Side-chain substitutions in a minibinder for a Gracilimonas response regulator

The starting design was a 65-residue, three-helix minibinder that laid its first two helices against a response regulator from Gracilimonas. All structures and binding effects here were computed, so experiments might show something different.

Target sequence: MMSSKPVILYIDDEHINLFLFGRLMDKYFEVLTASSGPEGLRKLDEHPEIKVVITDLRMPKMDGLEFVEKAKSKFNDRPYLILSGFEKSDEVKEAIDEGLVQEYIQKPYSSEVVANRILESIPS

Starting design: PLKELKALYEAIKRKRPSKAERKAKFDQMFEYIGDIREENPDLSPELEALAQKVERFMRDQLAKQ

Structure prediction before any mutation:
């Protein structure tokens, strides 16, 4: 019997990024997407099967760190990762040190590399 | 896949200012186009022509500063 693919959530305010992430990761995961922090929070509420949450850092209104803070306050049983093209700030480093953010992925080399990092974040 | 690639092409023509974000996005686009070719061994001439056009655009953009 084949197990279903793990369900993950990706948040990014750019629809091209949501589409590309979804298409490239589809062979590894069942990918849910959200175009904003608030939409991401709704998806978490609607889909308890989400195993990992990945968010872009720079988003209008609610950035990735604010999103993770809000999301983890209610959904603290799964890892939160940041995927960003920017260098890690001191604020992000502190969030990682405190366990708010499990991993910061600055630049994916390929979909396989990013997928492996996500898979490694799933408990047990 | 032709409709989706057309939409992606229009989207990347509306460039983001960040050079690093642009390169990361283009790398994902190159991978996606590779997947299209792998999944469609009898790729239509129309889809192949579009794929080559998109790849050329991205290479030209990366060659600029």
């Amino acid at each position: 019997m084949m197990s279903s693919k793990p369900v993950i959530l990706y948040i990014d305010d750019e629809h091209i990024n949501l589409f590309l992430f979804g298409r490239l990761m589809d062979k590894y995961f069942e990918v849910l997407t959200a175009s904003s922090g608030p939409e991401g929070l709704r998806k978490l509420d609607e889909h308890p099967e989400i195993k990992v949450v990945i968010t872009d850092l720079r988003m209008p209104k609610m950035d990735g760190l604010e999103f993770v803070e809000k999301a983890k306050s209610k959904f603290n049983d799964r890892p939160y990762l940041i995927l960003s093209g920017f260098e890690k700030s001191d604020e992000v480093k502190e969030a990682i040190d405190e366990g708010l953010v499990q991993e910061y992925i600055q630049k994916p080399y390929s979909s396989e590399v990013v997928a492996n990092r996500i898979l490694e974040s799933i408990p047990s | 896949p032709l409709k989706e690639l057309k939409a992606l092409y229009e989207a990347i023509k509306r460039k983001r200012p960040s050079k690093a974000e642009r390169k990361a996005k283009f790398d994902q686009m190159f991978e996606y186009i590779g997947d299209i070719r792998e999944e469609n061994p009898d790729l239509s001439p129309e889809l192949e022509a579009l794929a080559q056009k998109v790849e050329r655009f991205m290479r030209d953009q990366l060659a600029k500063q």

At the center, binder L8, M29 and Y32 covered a hydrophobic patch formed by target I16, F19 and L20, while binder Q28 and E31 lay against target L24. Around them, binder E4, K25 and D35 formed salt bridges with target R23, E14 and K27, respectively.

The first design combined E31A and E39D in helix 2. Besides touching target L24, E31 had hydrogen-bonded to the side chain and backbone of target S111, whereas E39 had no lasting contact. The pair was predicted to be very harmful. No reliable binding position emerged, possibly because alanine cannot make those hydrogen bonds.

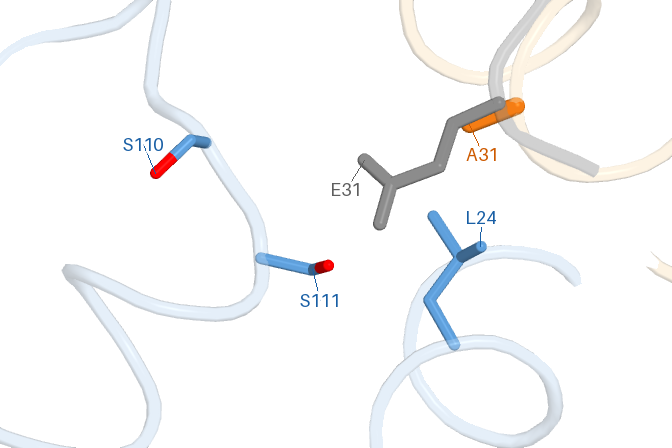
Binder E31A, with the old side chain in gray, the new one in orange, and target L24, S110 and S111 in blue. In every panel, a dashed line is a polar contact in that particular model; some don't hold up in repeat predictions, and the text doesn't count them.

The second design carried E4Y, L8F, R16K and Y32V. Binder E4, L8 and Y32 had together covered target I16, F19, L20 and R23, while R16 sat in a loop with no regular partner. It scored far below the start and could not be placed with confidence. Reshaping the hydrophobic center while removing a salt bridge may have spoiled the fit.

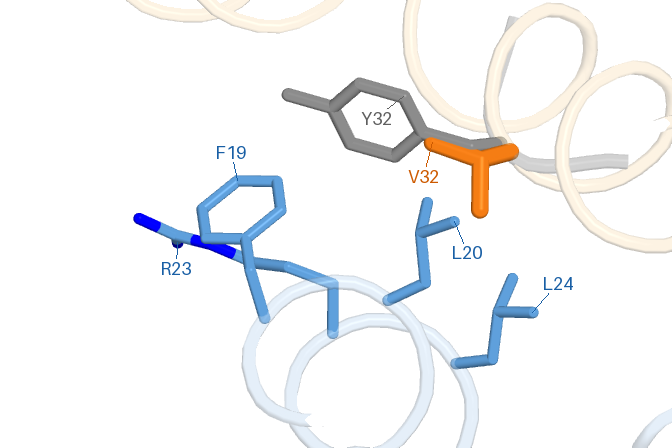
Binder Y32V, overlaid on the earlier design's pose, with target F19, L20, R23 and L24.

Next, E31Q alone replaced the glutamate beside target L24 and S111. It was expected to reduce affinity. Glutamine kept the L24 contact and a hydrogen bond to S111 but lost the bond to its backbone, suggesting that a charged carboxylate is a better acceptor here than a neutral amide.

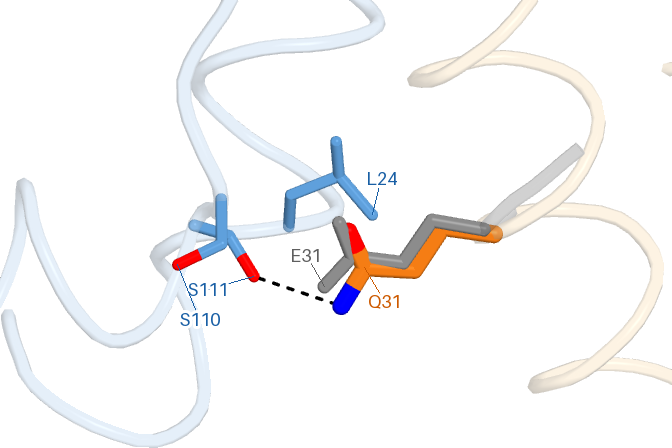
Binder E31Q beside target L24, S110 and S111.

D27A and E31A then removed two acids from helix 2, the first without a stable contact and the second bonded to target S111. The calculation strongly disfavored the pair. The binding position was uncertain, and the substitution shared with the first design, E31A, was the likelier cause.

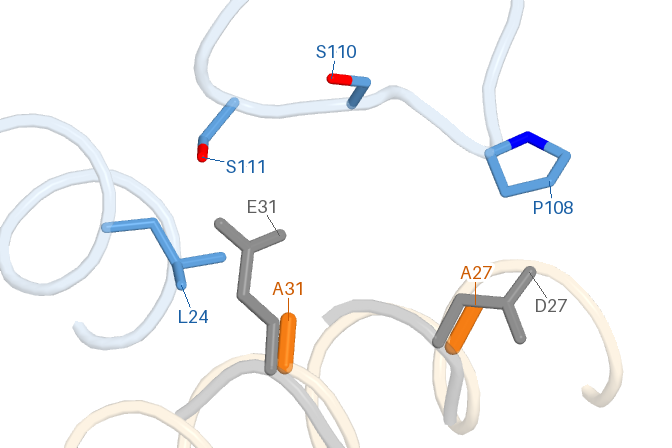
Binder E31A and D27A with target L24, P108, S110 and S111.

Another design combined R14E, K25Y, D35N and F57L. Binder K25 had paired with target E14 and touched I16, and binder D35 had paired with target K27; the other two had no consistent contact. The set was predicted to destabilize the complex greatly. It gave no trustworthy arrangement, perhaps because both salt bridges were given up.

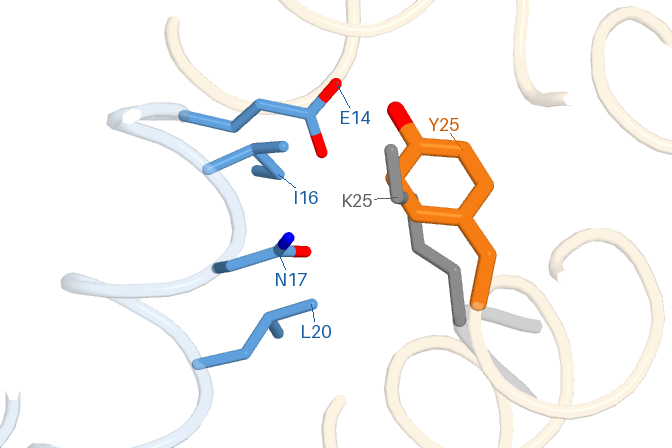
Binder K25Y among target E14, I16, N17 and L20.

M29L and E31N altered the methionine resting on target L20 and the glutamate at target S111. This design scored far below the start. Its contacts could not be assigned, but asparagine is neutral and shorter than glutamate, so it may have failed to reach S111. A cost from M29L could not be excluded.

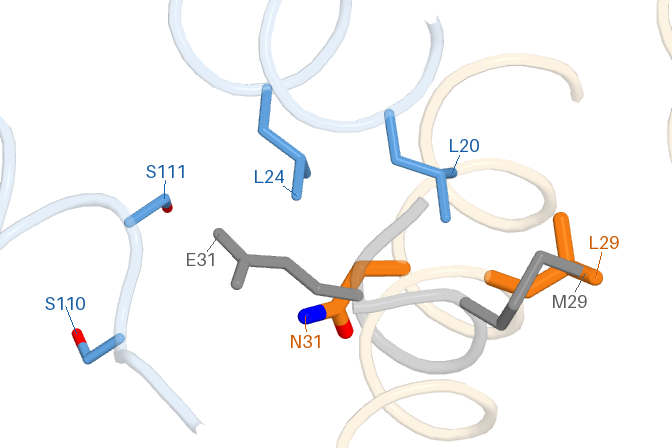
Binder E31N and M29L with target L20, L24, S110 and S111.

R16Y, K25Y, L47D and Q52E came next. Of the old residues, only K25 had consistently engaged the target, at E14 and I16. The combination was predicted to be very harmful, and left the binder's placement unclear. Tyrosine may have fitted poorly at position 25, though the other substitutions could have disturbed the binder itself.

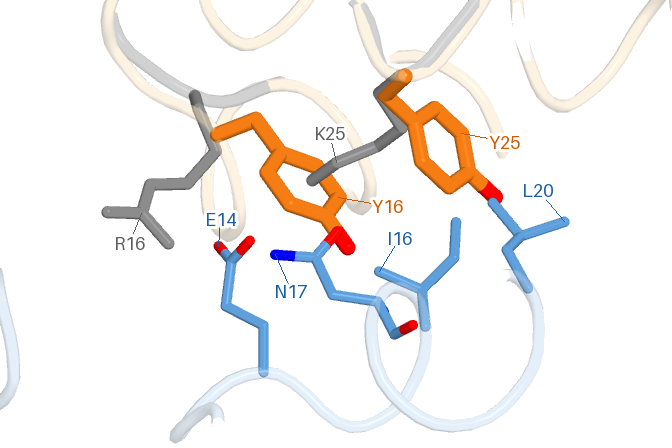
Binder K25Y and R16Y, overlaid on the earlier design's pose, with target E14, I16, N17 and L20.

K25M alone replaced the same helix 2 lysine, which had bridged to target E14 and leaned on I16. It was expected to enhance affinity, and this became the best design so far. Methionine touched both target residues without the salt bridge, while binder L8 lost contact with target L20. A flexible nonpolar chain probably suited the surface beside I16 better than a charge did.

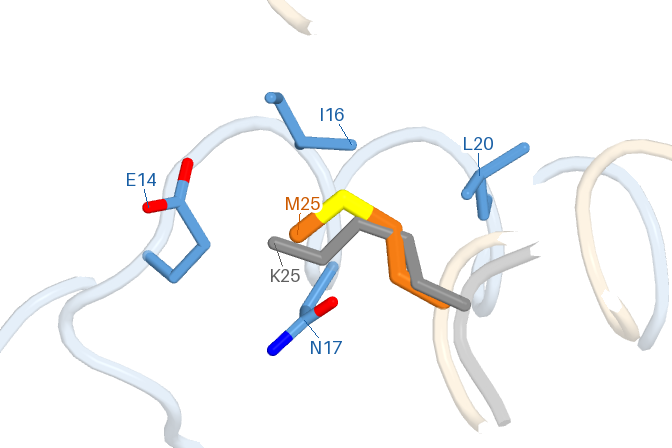
Binder K25M among target E14, I16, N17 and L20.

With M25 retained, A24E replaced a helix 2 alanine that touched target K107. The calculation disfavored it. Glutamate gained a salt bridge to K107 and a hydrogen bond to the backbone of target G85, but also approached the negative charge of target D56. Stripping water from a carboxylate in that setting may have cost more than the new bonds returned.

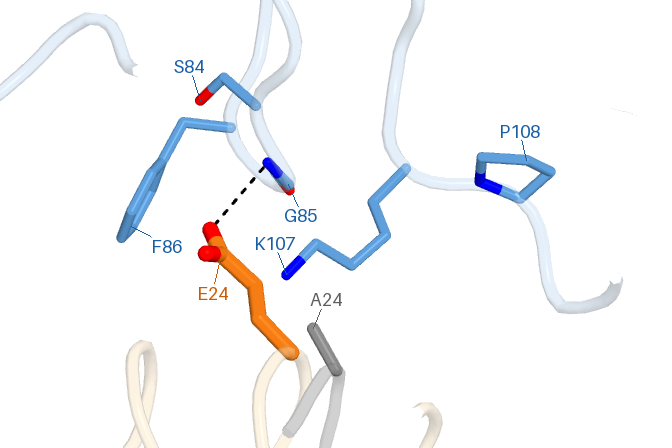
Binder A24E near target G85, F86, K107 and P108.

The next design combined I12L, P17A, M25L and E31A. Binder I12 had grazed target I16, P17 had no regular partner, M25 lay on target E14 and I16, and E31 held target S111. It scored far below the best design so far. Binder L25 kept only I16, and A31 merely brushed target L24. Losing the S111 bonds probably outweighed a new hydrogen bond from binder Q28 to the backbone of target Y109.

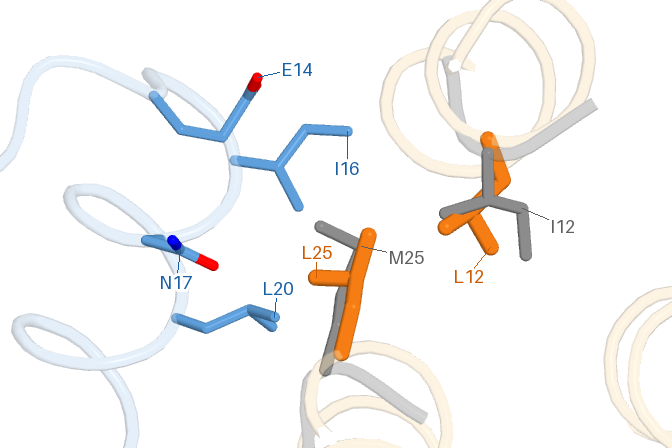
Binder M25L and I12L with target E14, I16, N17 and L20.

M25L was then made alone, at the methionine touching target E14 and I16. It was predicted to be harmless but no improvement, so M25 stayed. Leucine touched only I16, and binder A11 and Q28 lost contact with target I16 and L20, respectively. An aliphatic contact with I16 seemed sufficient, which strengthened the case against E31A in the preceding design.

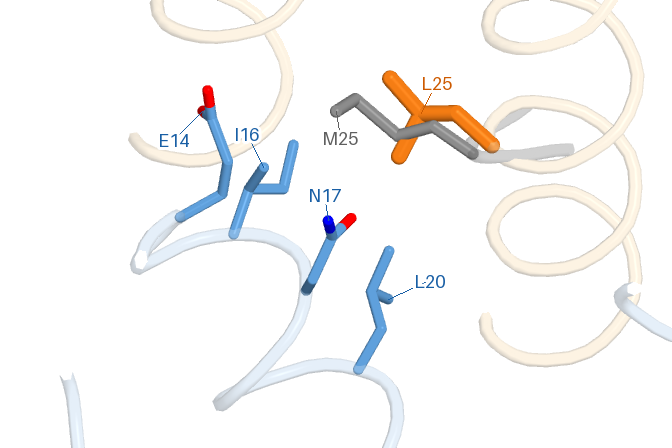
Binder M25L among target E14, I16, N17 and L20.

I12L and A24E together changed the helix 1 residue grazing target I16 and the alanine against target K107. The pair was predicted to destabilize the complex. Binder L12 still only skimmed I16, while E24 again bonded to target G85 and K107. As before, those polar contacts apparently did not repay the cost of placing the acid there.

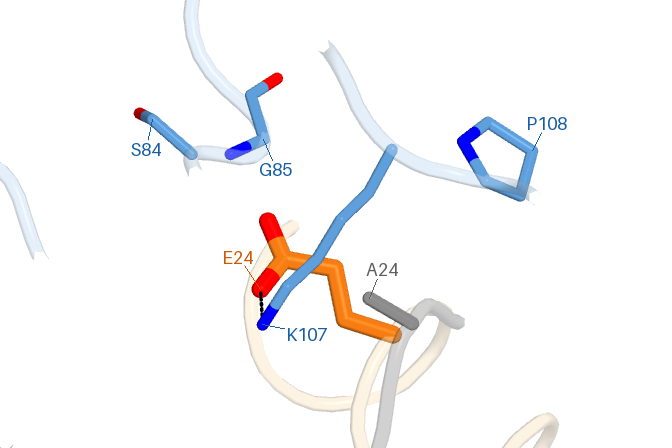
Binder A24E near target S84, G85, K107 and P108.

M25Y put an aromatic ring where methionine had met target E14 and I16. It was expected to reduce affinity. Tyrosine kept I16 but not E14, and binder L8 regained target L20. Since leucine had lost E14 without penalty, the ring's bulk or rigidity was the likelier problem.

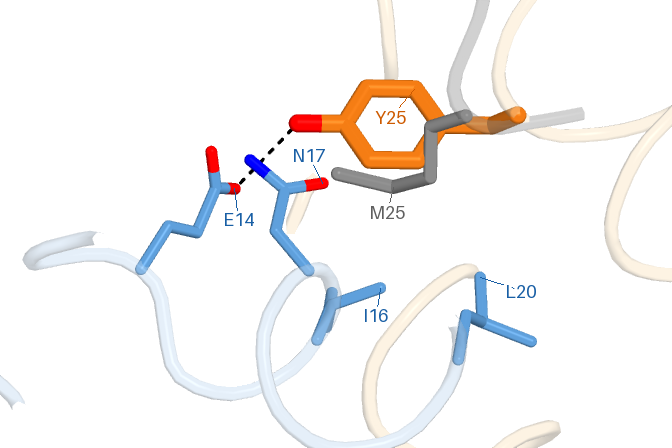
Binder M25Y among target E14, I16, N17 and L20.

I12L, A20K, A24E and M29T followed. Binder I12 and A20 had lightly touched target I16 and G85, while A24 and M29 rested on target K107 and L20. The calculation favored this set, and all four substitutions were carried forward. Binder L12 now settled against I16, K20 hydrogen-bonded to the G85 backbone, E24 touched K107 without a salt bridge, and T29 only brushed L20. The long lysine may have taken over G85 and spared E24 its earlier position, but its contribution could not be separated from that of M29T.

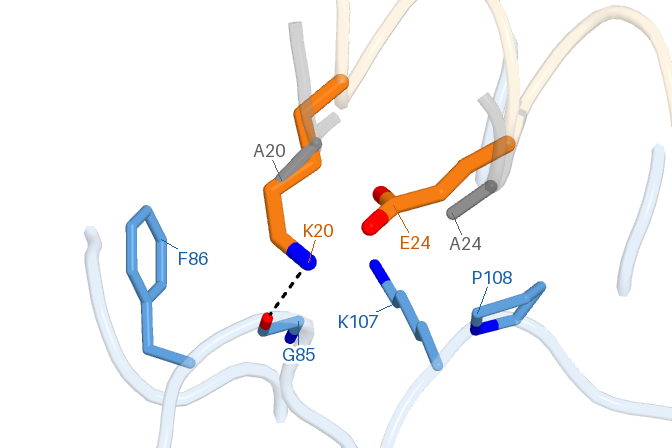
Binder A24E and A20K near target G85, F86, K107 and P108.

On that background came K15Q and E24M. Binder K15, in a loop, had paired with target E14 and touched I16, and binder E24 lay against target K107. The pair was predicted to be very harmful. The new residues kept the I16 and K107 contacts and binder L8 gained I16, but the salt bridge vanished, and binder K20 and M25 no longer packed against target G85 and E14. Leaving E14 without its positive partner was a plausible cause, although neither substitution was tested alone.

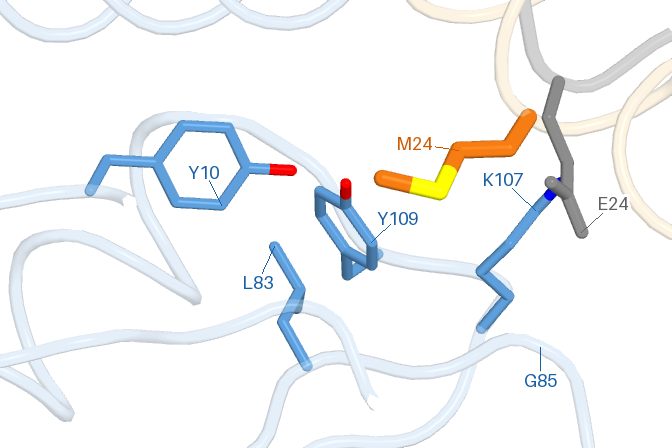
Binder E24M with target Y10, L83, G85, K107 and Y109.

F26A and D27A shortened neighboring side chains in helix 2. F26 had no persistent target contact, and D27 had just reached target P108. The pair was predicted to be helpful and was kept. Binder A27 rested on P108, A26 stayed out of contact, and Q28 gained a hydrogen bond to the backbone of target Y109. A methyl group probably suits the nonpolar proline ring better than an acid does, though F26A may have helped indirectly.

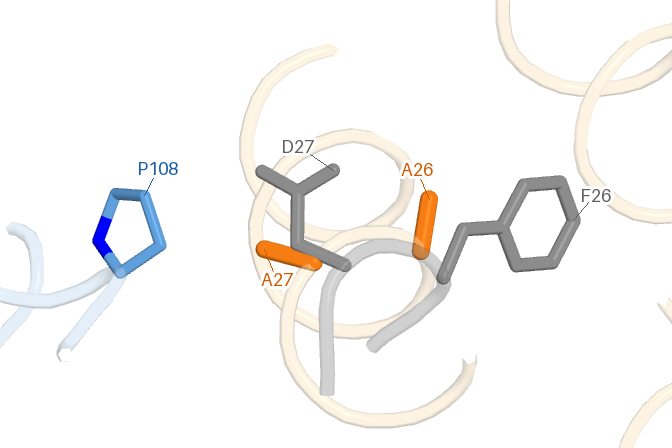
Binder D27A and F26A with target P108.

This was the best design overall, and it scored far above the start. It carried I12L, A20K, A24E, K25M, F26A, D27A and M29T.

Final design: PLKELKALYEALKRKRPSKKERKEMAAQTFEYIGDIREENPDLSPELEALAQKVERFMRDQLAKQ

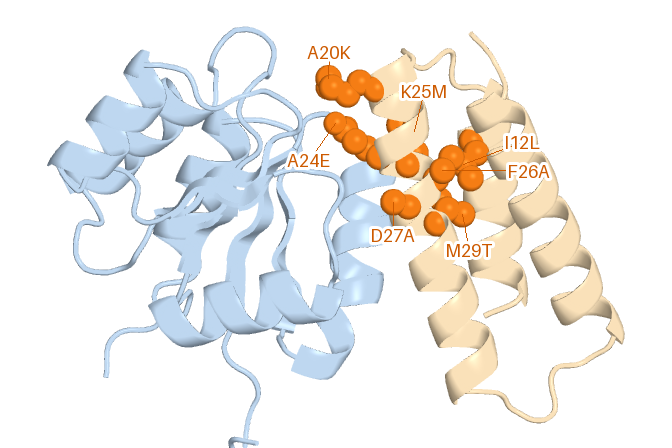
The final complex, with the target in pale blue, the binder in pale orange, and side chains that differ from the start as orange spheres.

The predictions favored a binder that covered target I16, F19 and L20 with largely nonpolar side chains, here L8, A11, L12, M25 and Y32. Binder position 25 did best with methionine or leucine, and position 31 with a glutamate bonded to target S111. Complementary charges ringed this center, with binder E4, K15 and D35 meeting target R23, E14 and K27. Along the target's loops, the favored design placed binder K20 at G85, a small A27 at P108 and a hydrogen-bonding Q28 at Y109, although none was tested singly.

The calculations disfavored every design that replaced binder E31 or put tyrosine at position 25, as well as those that reshaped the hydrophobic center wholesale or removed binder K15. Glutamate at position 24 was accepted only alongside A20K and M29T, a reminder that an added salt bridge or hydrogen bond need not improve predicted affinity.